The target was 50S ribosomal protein L30e.

Target sequence: MKLEEAVNKGKVIFGKREVERALRRGEVEEVIVAKNCPAELREEIESLAKDFKIKVREFPGDNEELGIKCKRQHLISIVAIVKGNED

Starting minibinder: SLEITRKFNDNISLSVFLEKSLKKERIIILINILKDGKTVVFEAGMGKDDDDEDLDELVKEVKIIIEHYLGEKVDREKLHKVLKELIDEIKAQ

Co-folded model of the target and the binder:
């Protein structure tokens, strides 16, 4: 699922802590990080995602641009697209 | 939804509110940082039912964000206290 579609469907989770919790629960389809995500946060999320075989990709913009893409008025460094089916 | 804000220091304030997403209530934490005359806002979150260990992980995340952006050390115990107070207060709503 593309990020824009996931945002429109409300199938996104923001923040390292929330994304890690979702990874451990098997709820994550993909993780996306901003170009300027702090290295320590990025490395920790990448390590955990690898353990669960979840792809982490870099958004082609900074956390301000990623926030705009997610329709948030805040800086977003880490976002996850959650697995889902329509109810 | 109600938003509760608390000043951490002259350059940082923390805000929390509840948000329903994915069939669960989540606590959204906004980190408002003043740097070079400009205010930016970072977002973090935790689940409403998260425990003390989960709070420790949130505190670590928020500390890393602030220190990375400002280049200044943040007192972890003070940050934990302020976040805990905000989280307890928003849960009492």
């Amino acid at each position: 699922m593309k990020l824009e579609e996931a945002v429109n469907k409300g199938k996104v989770i923001f923040g390292k802590r929330e994304v890690e919790r979702a990874l451990r629960r098997g709820e994550v389809e993909e993780v996306i990080v901003a170009k300027n995500c702090p290295a320590e946060l990025r490395e920790e999320i990448e390590s955990l995602a690898k353990d669960f075989k979840i792809k982490v990709r870099e958004f082609p913009g900074d956390n301000e641009e990623l926030g705009i893409k997610c329709k948030r008025q805040h800086l977003i460094s880490i976002v996850a697209i959650v697995k889902g089916n329509e109810d | 939804s109600l938003e509760i804000t608390r000043k951490f220091n002259d350059n940082i304030s923390l805000s929390v509110f509840l948000e329903k997403s994915l069939k669960k209530e989540r606590i959204i934490i906004l980190i408002n940082i003043l740097k070079d005359g400009k205010t930016v806002v970072f977002e973090a979150g935790m689940g409403k039912d998260d425990d003390d260990e989960d709070l420790d992980e949130l505190v670590k995340e928020v500390k890393i964000i602030i220190e990375h952006y400002l280049g200044e050390k943040v007192d972890r115990e003070k940050l934990h206290k302020v976040l805990k107070e905000l989280i307890d207060e928003i849960k009492a709503q």

All structures here were computer models, and the effects on binding were predicted from them rather than measured.

## Mutant 1: Met46→Tyr

Met46, on the binder's fourth strand, only grazed the target's Glu18. Swapping it for tyrosine was computed to be unfavorable, so the starting design remained the incumbent. The mutant could not be placed reliably on the target, which left no contacts to explain the result.

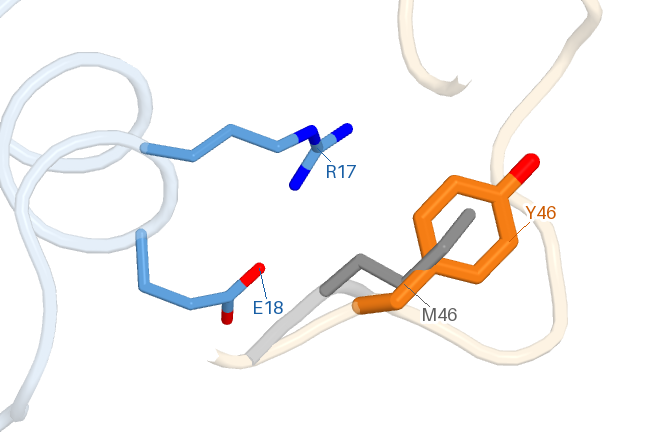
Met46→Tyr is shown near target Arg17 and Glu18, with the old side chain gray, the new one orange and target residues blue. Dashes in these pictures mark polar contacts in a single prediction; some don't hold up in repeat predictions, and the text doesn't count them.

## Mutant 2: Asp50→Pro

The binder's loop residue Asp50 formed salt bridges with target Arg17 and Arg21, while lying near the like-charged Glu18. Proline was predicted to destabilize the complex. No trustworthy pose emerged, but removing the charge and restricting the loop's backbone could both have contributed.

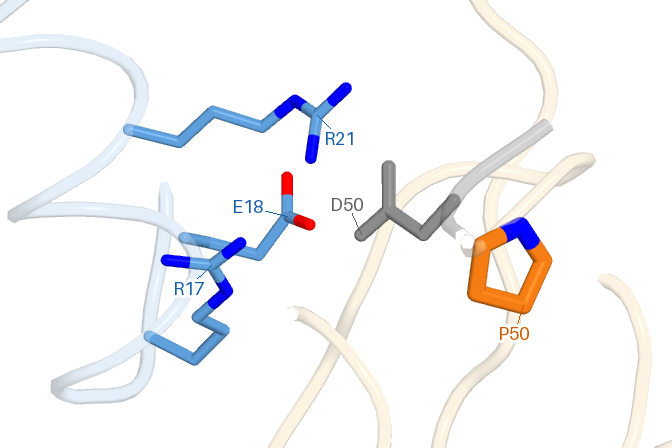
Asp50→Pro is shown with target Arg17, Glu18 and Arg21.

## Mutant 3: Lys23→Phe

Lys23 sat in a binder loop without any lasting contact with the target. Phenylalanine left predicted binding about the same and was not kept. The ring only brushed target Lys11, probably burying too little surface to matter.

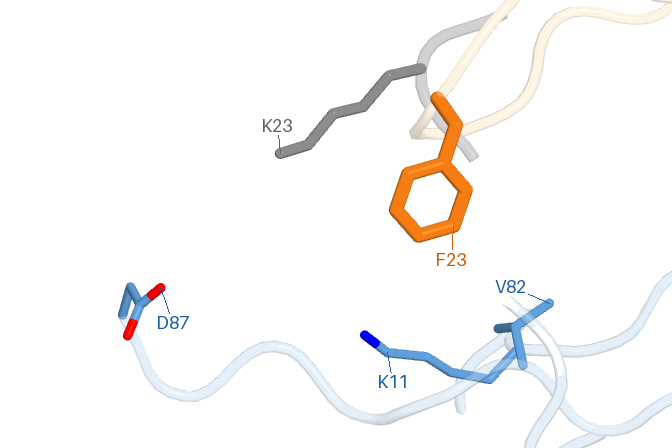
Lys23→Phe is shown with target Lys11, Val82 and Asp87.

## Mutant 4: Glu19→Gln

Glu19, on the binder's second strand, made a salt bridge with target Arg72. The glutamine mutant was predicted to bind more weakly, and its position on the target was uncertain. Glutamine keeps roughly the shape of glutamate but is neutral, which suggests that the charge was the useful feature.

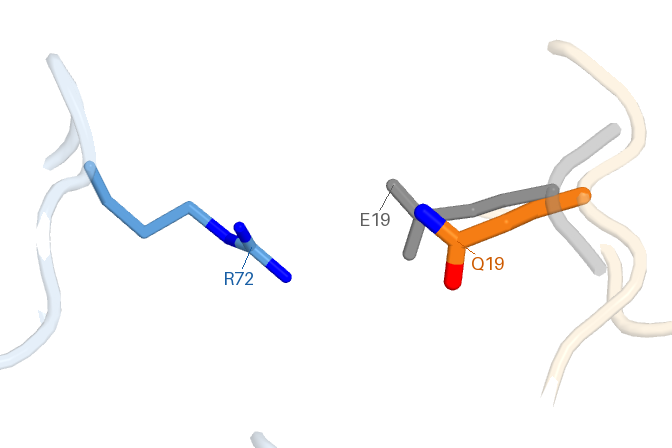
Glu19→Gln is shown with target Arg72.

## Mutant 5: Lys24→Arg

On the binder's third strand, Lys24 lay close to another positive residue, target Arg25. Arginine was computed to be strongly favorable, and this mutant became the incumbent.

Arg24 formed a salt bridge with target Glu18 and packed against Arg21, despite the nearby positive charges of Arg21 and Arg17. Elsewhere, binder Leu22 picked up target Lys11, and binder Glu57 gained packing and a salt bridge with Arg17, although binder Asp50 lost its bridge to Arg21. Since the swap preserved charge, the gain probably came from arginine's longer reach and flat guanidinium group, which can pair with a carboxylate while lying against another arginine.

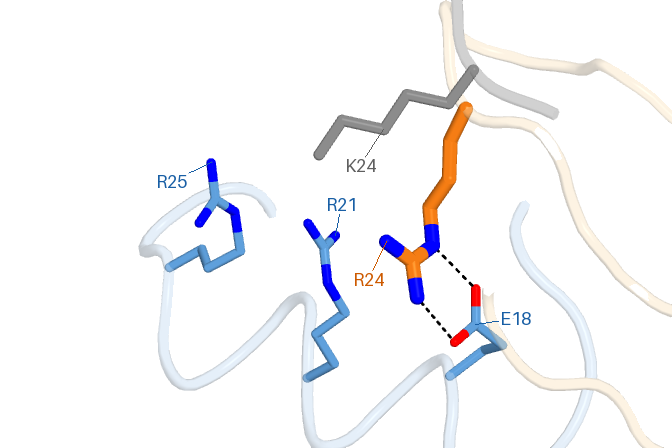
Lys24→Arg is shown with target Glu18, Arg21 and Arg25.

## Mutant 6: Ile65→Trp

Ile65, on the binder's first helix, made only glancing contact with target Leu41. Tryptophan was predicted to destabilize the complex severely. The model gave no dependable pose, though one possibility is that the large indole did not fit between helix and target.

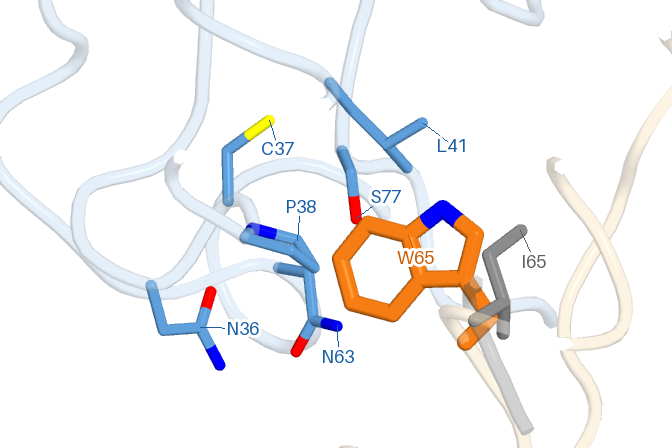
Ile65→Trp is shown among target residues including Pro38, Leu41 and Asn63.

## Mutant 7: Ile65→Val

The same isoleucine, at the edge of target Leu41, was next shortened to valine. This mutant was predicted to bind far more weakly than the incumbent. Val65 still grazed Leu41, but binder Glu61 no longer packed there, and binder Glu57 lost its packing and salt bridge with target Arg17. With both a larger and a smaller residue disfavored, isoleucine may have been the size that seated the helix.

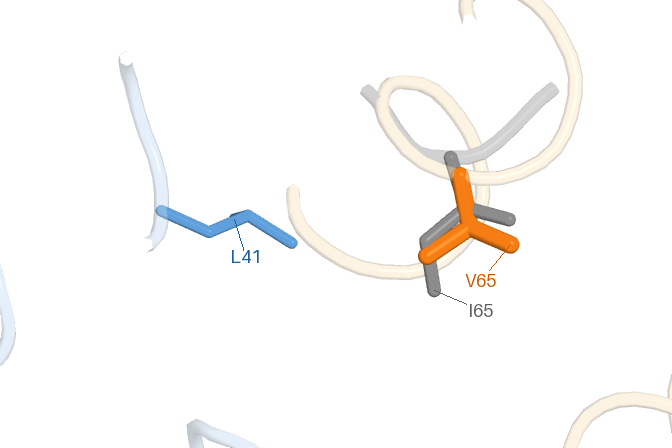
Ile65→Val is shown with target Leu41.

## Mutant 8: Ile64→Met

The neighboring binder residue, Ile64, rested against target Pro38, Glu40 and Leu41. Methionine was computed to be highly unfavorable. It kept Glu40 and Leu41 but missed Pro38. Binder Glu43 also lost its backbone hydrogen bond to target Leu75, and binder Glu57 disengaged from Arg17. A flexible, unbranched chain perhaps held the binder in position less well than the stiffer isoleucine.

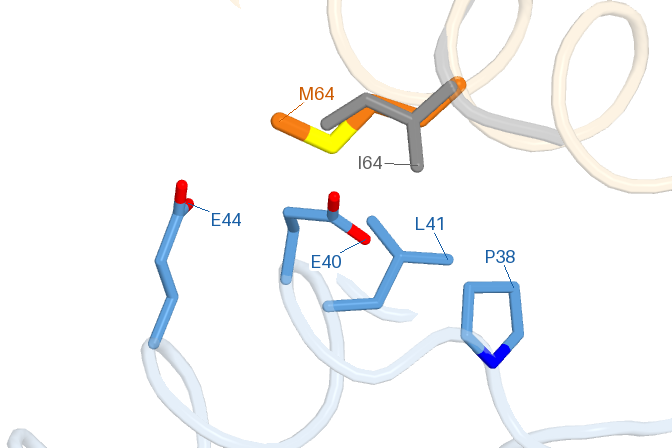
Ile64→Met is shown with target Pro38, Glu40, Leu41 and Glu44.

## Mutant 9: Leu22→Glu

From its binder loop, Leu22 packed against target Lys11, Ile13 and Val82. With glutamate there, the binder was predicted to bind much more weakly. Glu22 found no stable partner, likely because a carboxylate is costly to bury on a largely hydrophobic patch. Binder Asp50 regained its bridge to target Arg21, but binder Arg24 and Glu57 lost their packing against Arg21 and Arg17, respectively.

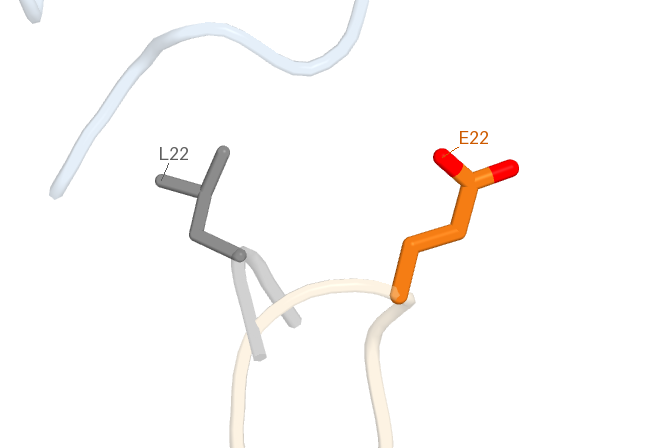
Leu22→Glu is shown with the earlier binder superimposed on the new pose.

## Mutant 10: Val41→Thr

Val41, on the binder's fourth strand, lay against target His74 and shared a backbone hydrogen bond with Leu75. Threonine was predicted to stabilize the complex, and it joined Arg24 in the incumbent.

Thr41 made the same contacts, and binder Glu57 stopped packing against target Arg17, so the contacts did not explain the gain. Threonine keeps valine's strand-friendly branching, and its hydroxyl may simply have suited the surroundings of a polar histidine.

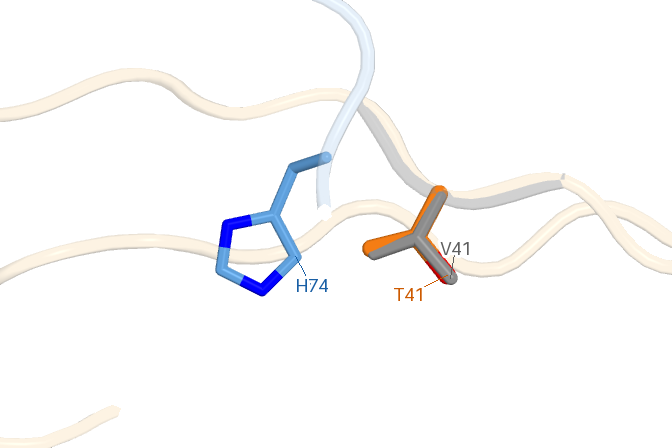
Val41→Thr is shown with target His74.

## Mutant 11: Leu22→Val

Binder Leu22, still covering target Lys11, Ile13 and Val82, was now swapped for valine. The change was computed to be very unfavorable. Val22 had no persistent target contact, and backbone hydrogen bonds from binder Glu43 to target Leu75 and from binder Gly47 to target Glu18 disappeared. Being hydrophobic was apparently not enough without leucine's reach.

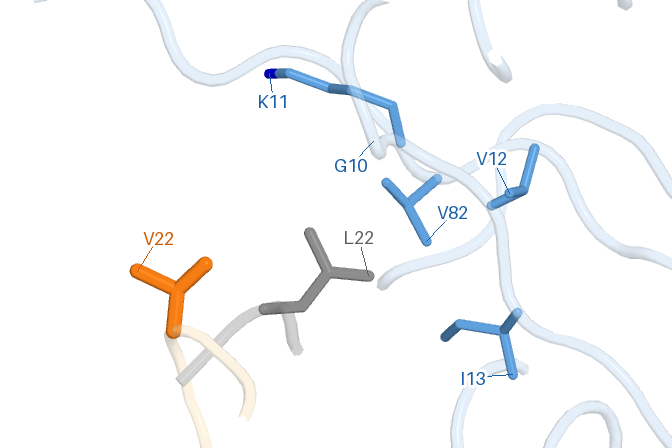
Leu22→Val is shown with target residues including Lys11, Ile13 and Val82.

## Mutant 12: Asp54→Glu

Asp54, on the binder's first helix, both packed against target Arg17 and formed a salt bridge with it. Lengthening it to glutamate was predicted to destabilize the complex markedly. Glu54 kept both interactions, and binder Glu57 regained packing against Arg17, while binder Lys60 lost a salt bridge to target Glu40. These changes hardly accounted for so large an effect, though the extra methylene may have nudged the helix.

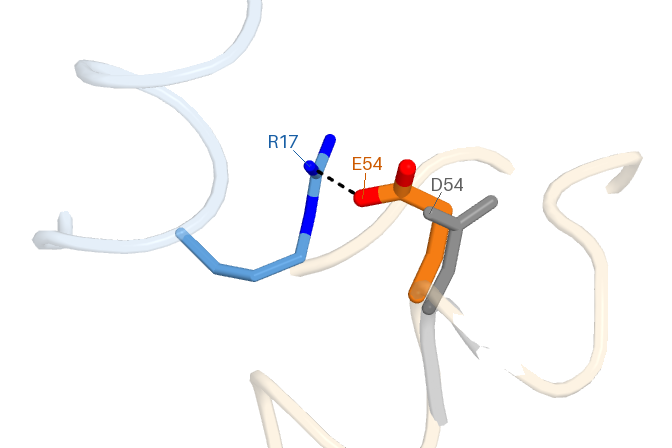
Asp54→Glu is shown with target Arg17.

## Mutant 13: Arg26→Tyr

Arg26, on the binder's third strand, was salt-bridged to target Glu18. The tyrosine mutant was predicted to bind far more weakly. Its ring packed against Glu18 but offered no opposite charge, suggesting that this acidic spot needed a positive partner more than it needed covering.

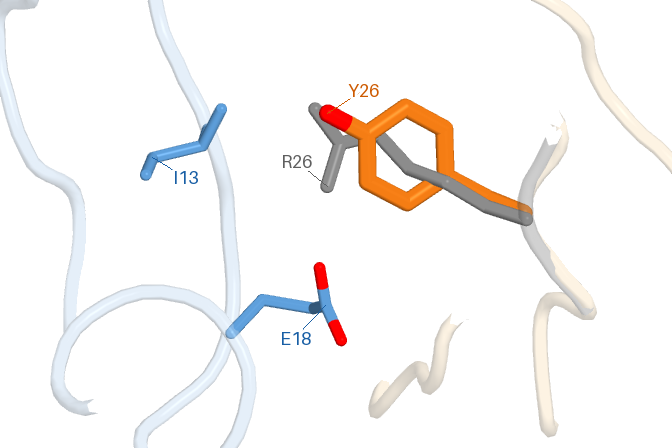
Arg26→Tyr is shown with target Ile13 and Glu18.

## Mutant 14: Thr41→Tyr

The incumbent's Thr41 touched target His74 and was hydrogen-bonded to Leu75 through the backbone. Tyrosine here was computed to be strongly unfavorable. Both contacts survived, but binder Glu43 lost its own backbone bond to Leu75. The bulky ring may have disturbed a pairing that the compact valine and threonine allowed.

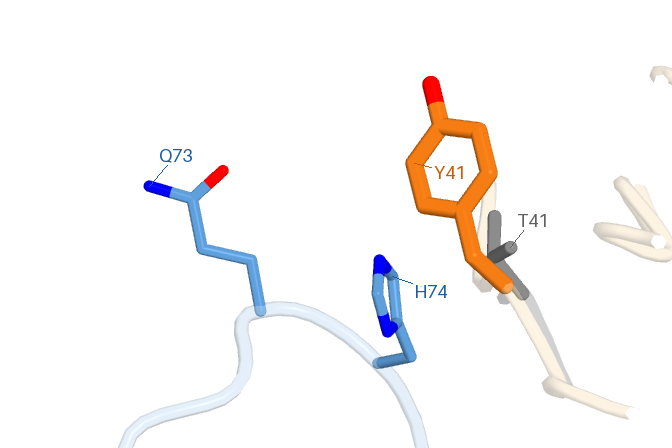
Thr41→Tyr is shown with target Gln73 and His74.

## Mutant 15: Glu57→Asp

Glu57, on the binder's first helix, bridged to target Arg17 but also sat near the negatively charged Glu20. Aspartate was computed to be roughly neutral, and the incumbent kept glutamate. The shorter side chain scarcely reached Arg17 and was no longer close to Glu20, so the lost attraction and the relieved repulsion may have canceled.

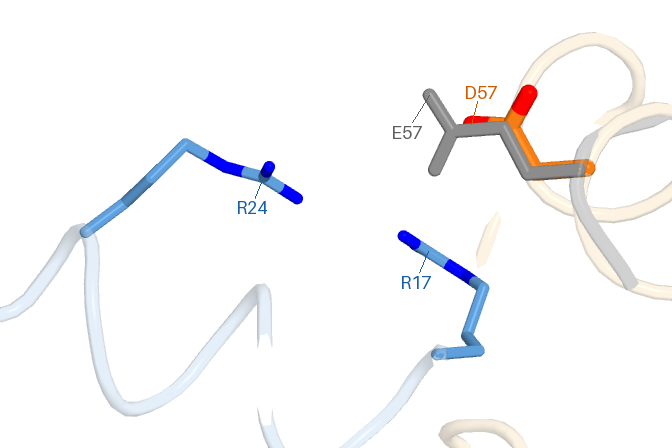
Glu57→Asp is shown with the target's Arg17 and Arg24.

## Mutant 16: Arg24→Thr

The binder's Arg24 paired with target Glu18 and leaned on Arg21, close to Arg17. Threonine was predicted to destabilize the complex greatly. It made no sustained target contact, binder Leu22 came off Ile13 and Val82, and binder Lys60 lost its bridge to Glu40. Together with the lysine comparison, this suggested that arginine's reach and head group also helped hold the neighboring loop in place.

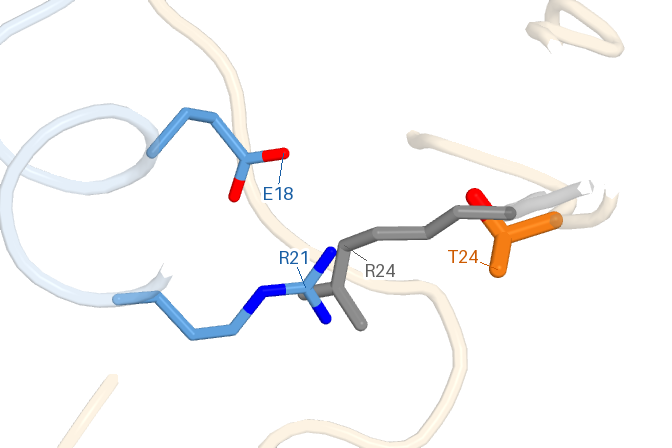
Arg24→Thr is shown with target Glu18 and Arg21.

## Mutant 17: Glu61→Arg

Glu61, on the binder's first helix, hydrogen-bonded to the backbone of target Lys16 and Arg17 and packed against Lys16 and Leu41. Reversing its charge was computed to be highly unfavorable, and no reliable bound arrangement was found. Lys16 and Arg17 begin a target helix, where exposed backbone NH groups typically welcome a carboxylate. Arginine probably forfeited that bonding while adding repulsion.

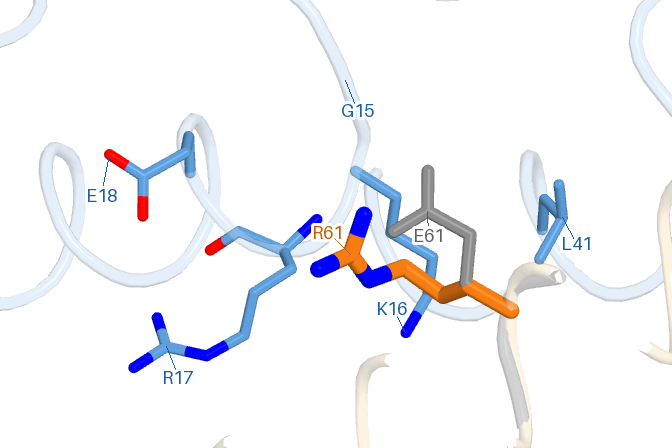
Glu61→Arg is overlaid on the earlier design's pose, with target residues including Lys16, Arg17 and Leu41.

## Mutant 18: Phe42→His

Phe42, on the binder's fourth strand, packed against target Leu75. The histidine mutant was predicted to bind more tightly and became the incumbent.

His42 kept that packing and added a hydrogen bond to target Ser77. Binder Ile65 settled against target Leu41, binder Tyr69 gained a hydrogen bond to Asn63, and binder Arg24 was no longer near the like-charged Arg17. The smaller, polar ring likely satisfied the serine while letting the helix sit closer.

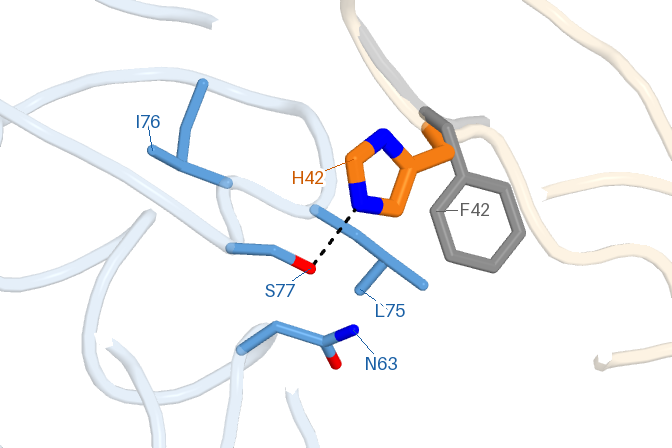
Phe42→His is shown with target Asn63, Leu75, Ile76 and Ser77.

The best design carried Lys24→Arg + Val41→Thr + Phe42→His and was predicted to bind far more tightly than the start, with a confidently modelled interface.

Final sequence: SLEITRKFNDNISLSVFLEKSLKRERIIILINILKDGKTVTHEAGMGKDDDDEDLDELVKEVKIIIEHYLGEKVDREKLHKVLKELIDEIKAQ

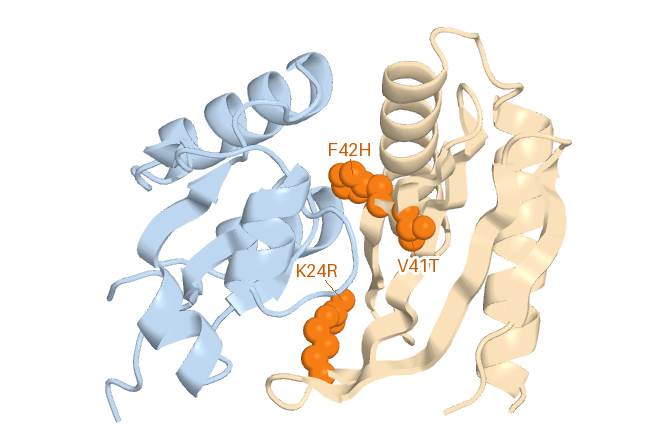
The final complex is shown with the target pale blue, the binder pale orange and the side chains that differ from the start as orange spheres.

The predictions favored a binder whose fourth strand paired with the backbone of target Leu75 through positions 41 and 43. That strand did best with a compact threonine at 41 and a histidine at 42 that could both pack and hydrogen-bond. Hydrophobic contacts appeared to depend on exact shape: binder Leu22 on target Ile13 and Val82, and binder Ile64 and Ile65 around target Leu41.

For charge, the models favored binder arginines at 24 and 26 facing target Glu18, and glutamate at 19 facing Arg72. Around target Arg17, they preferred binder aspartates at 50 and 54, with Glu61 bonding to the target backbone. Binder positions 23 and 57 each tolerated the one swap tried.

The predictions argued against removing the key charges, putting an acid on the hydrophobic patch, or placing large aromatics at binder positions 41, 46 or 65. Even conservative changes of length or branching at 22, 54, 64 and 65 carried large computed penalties.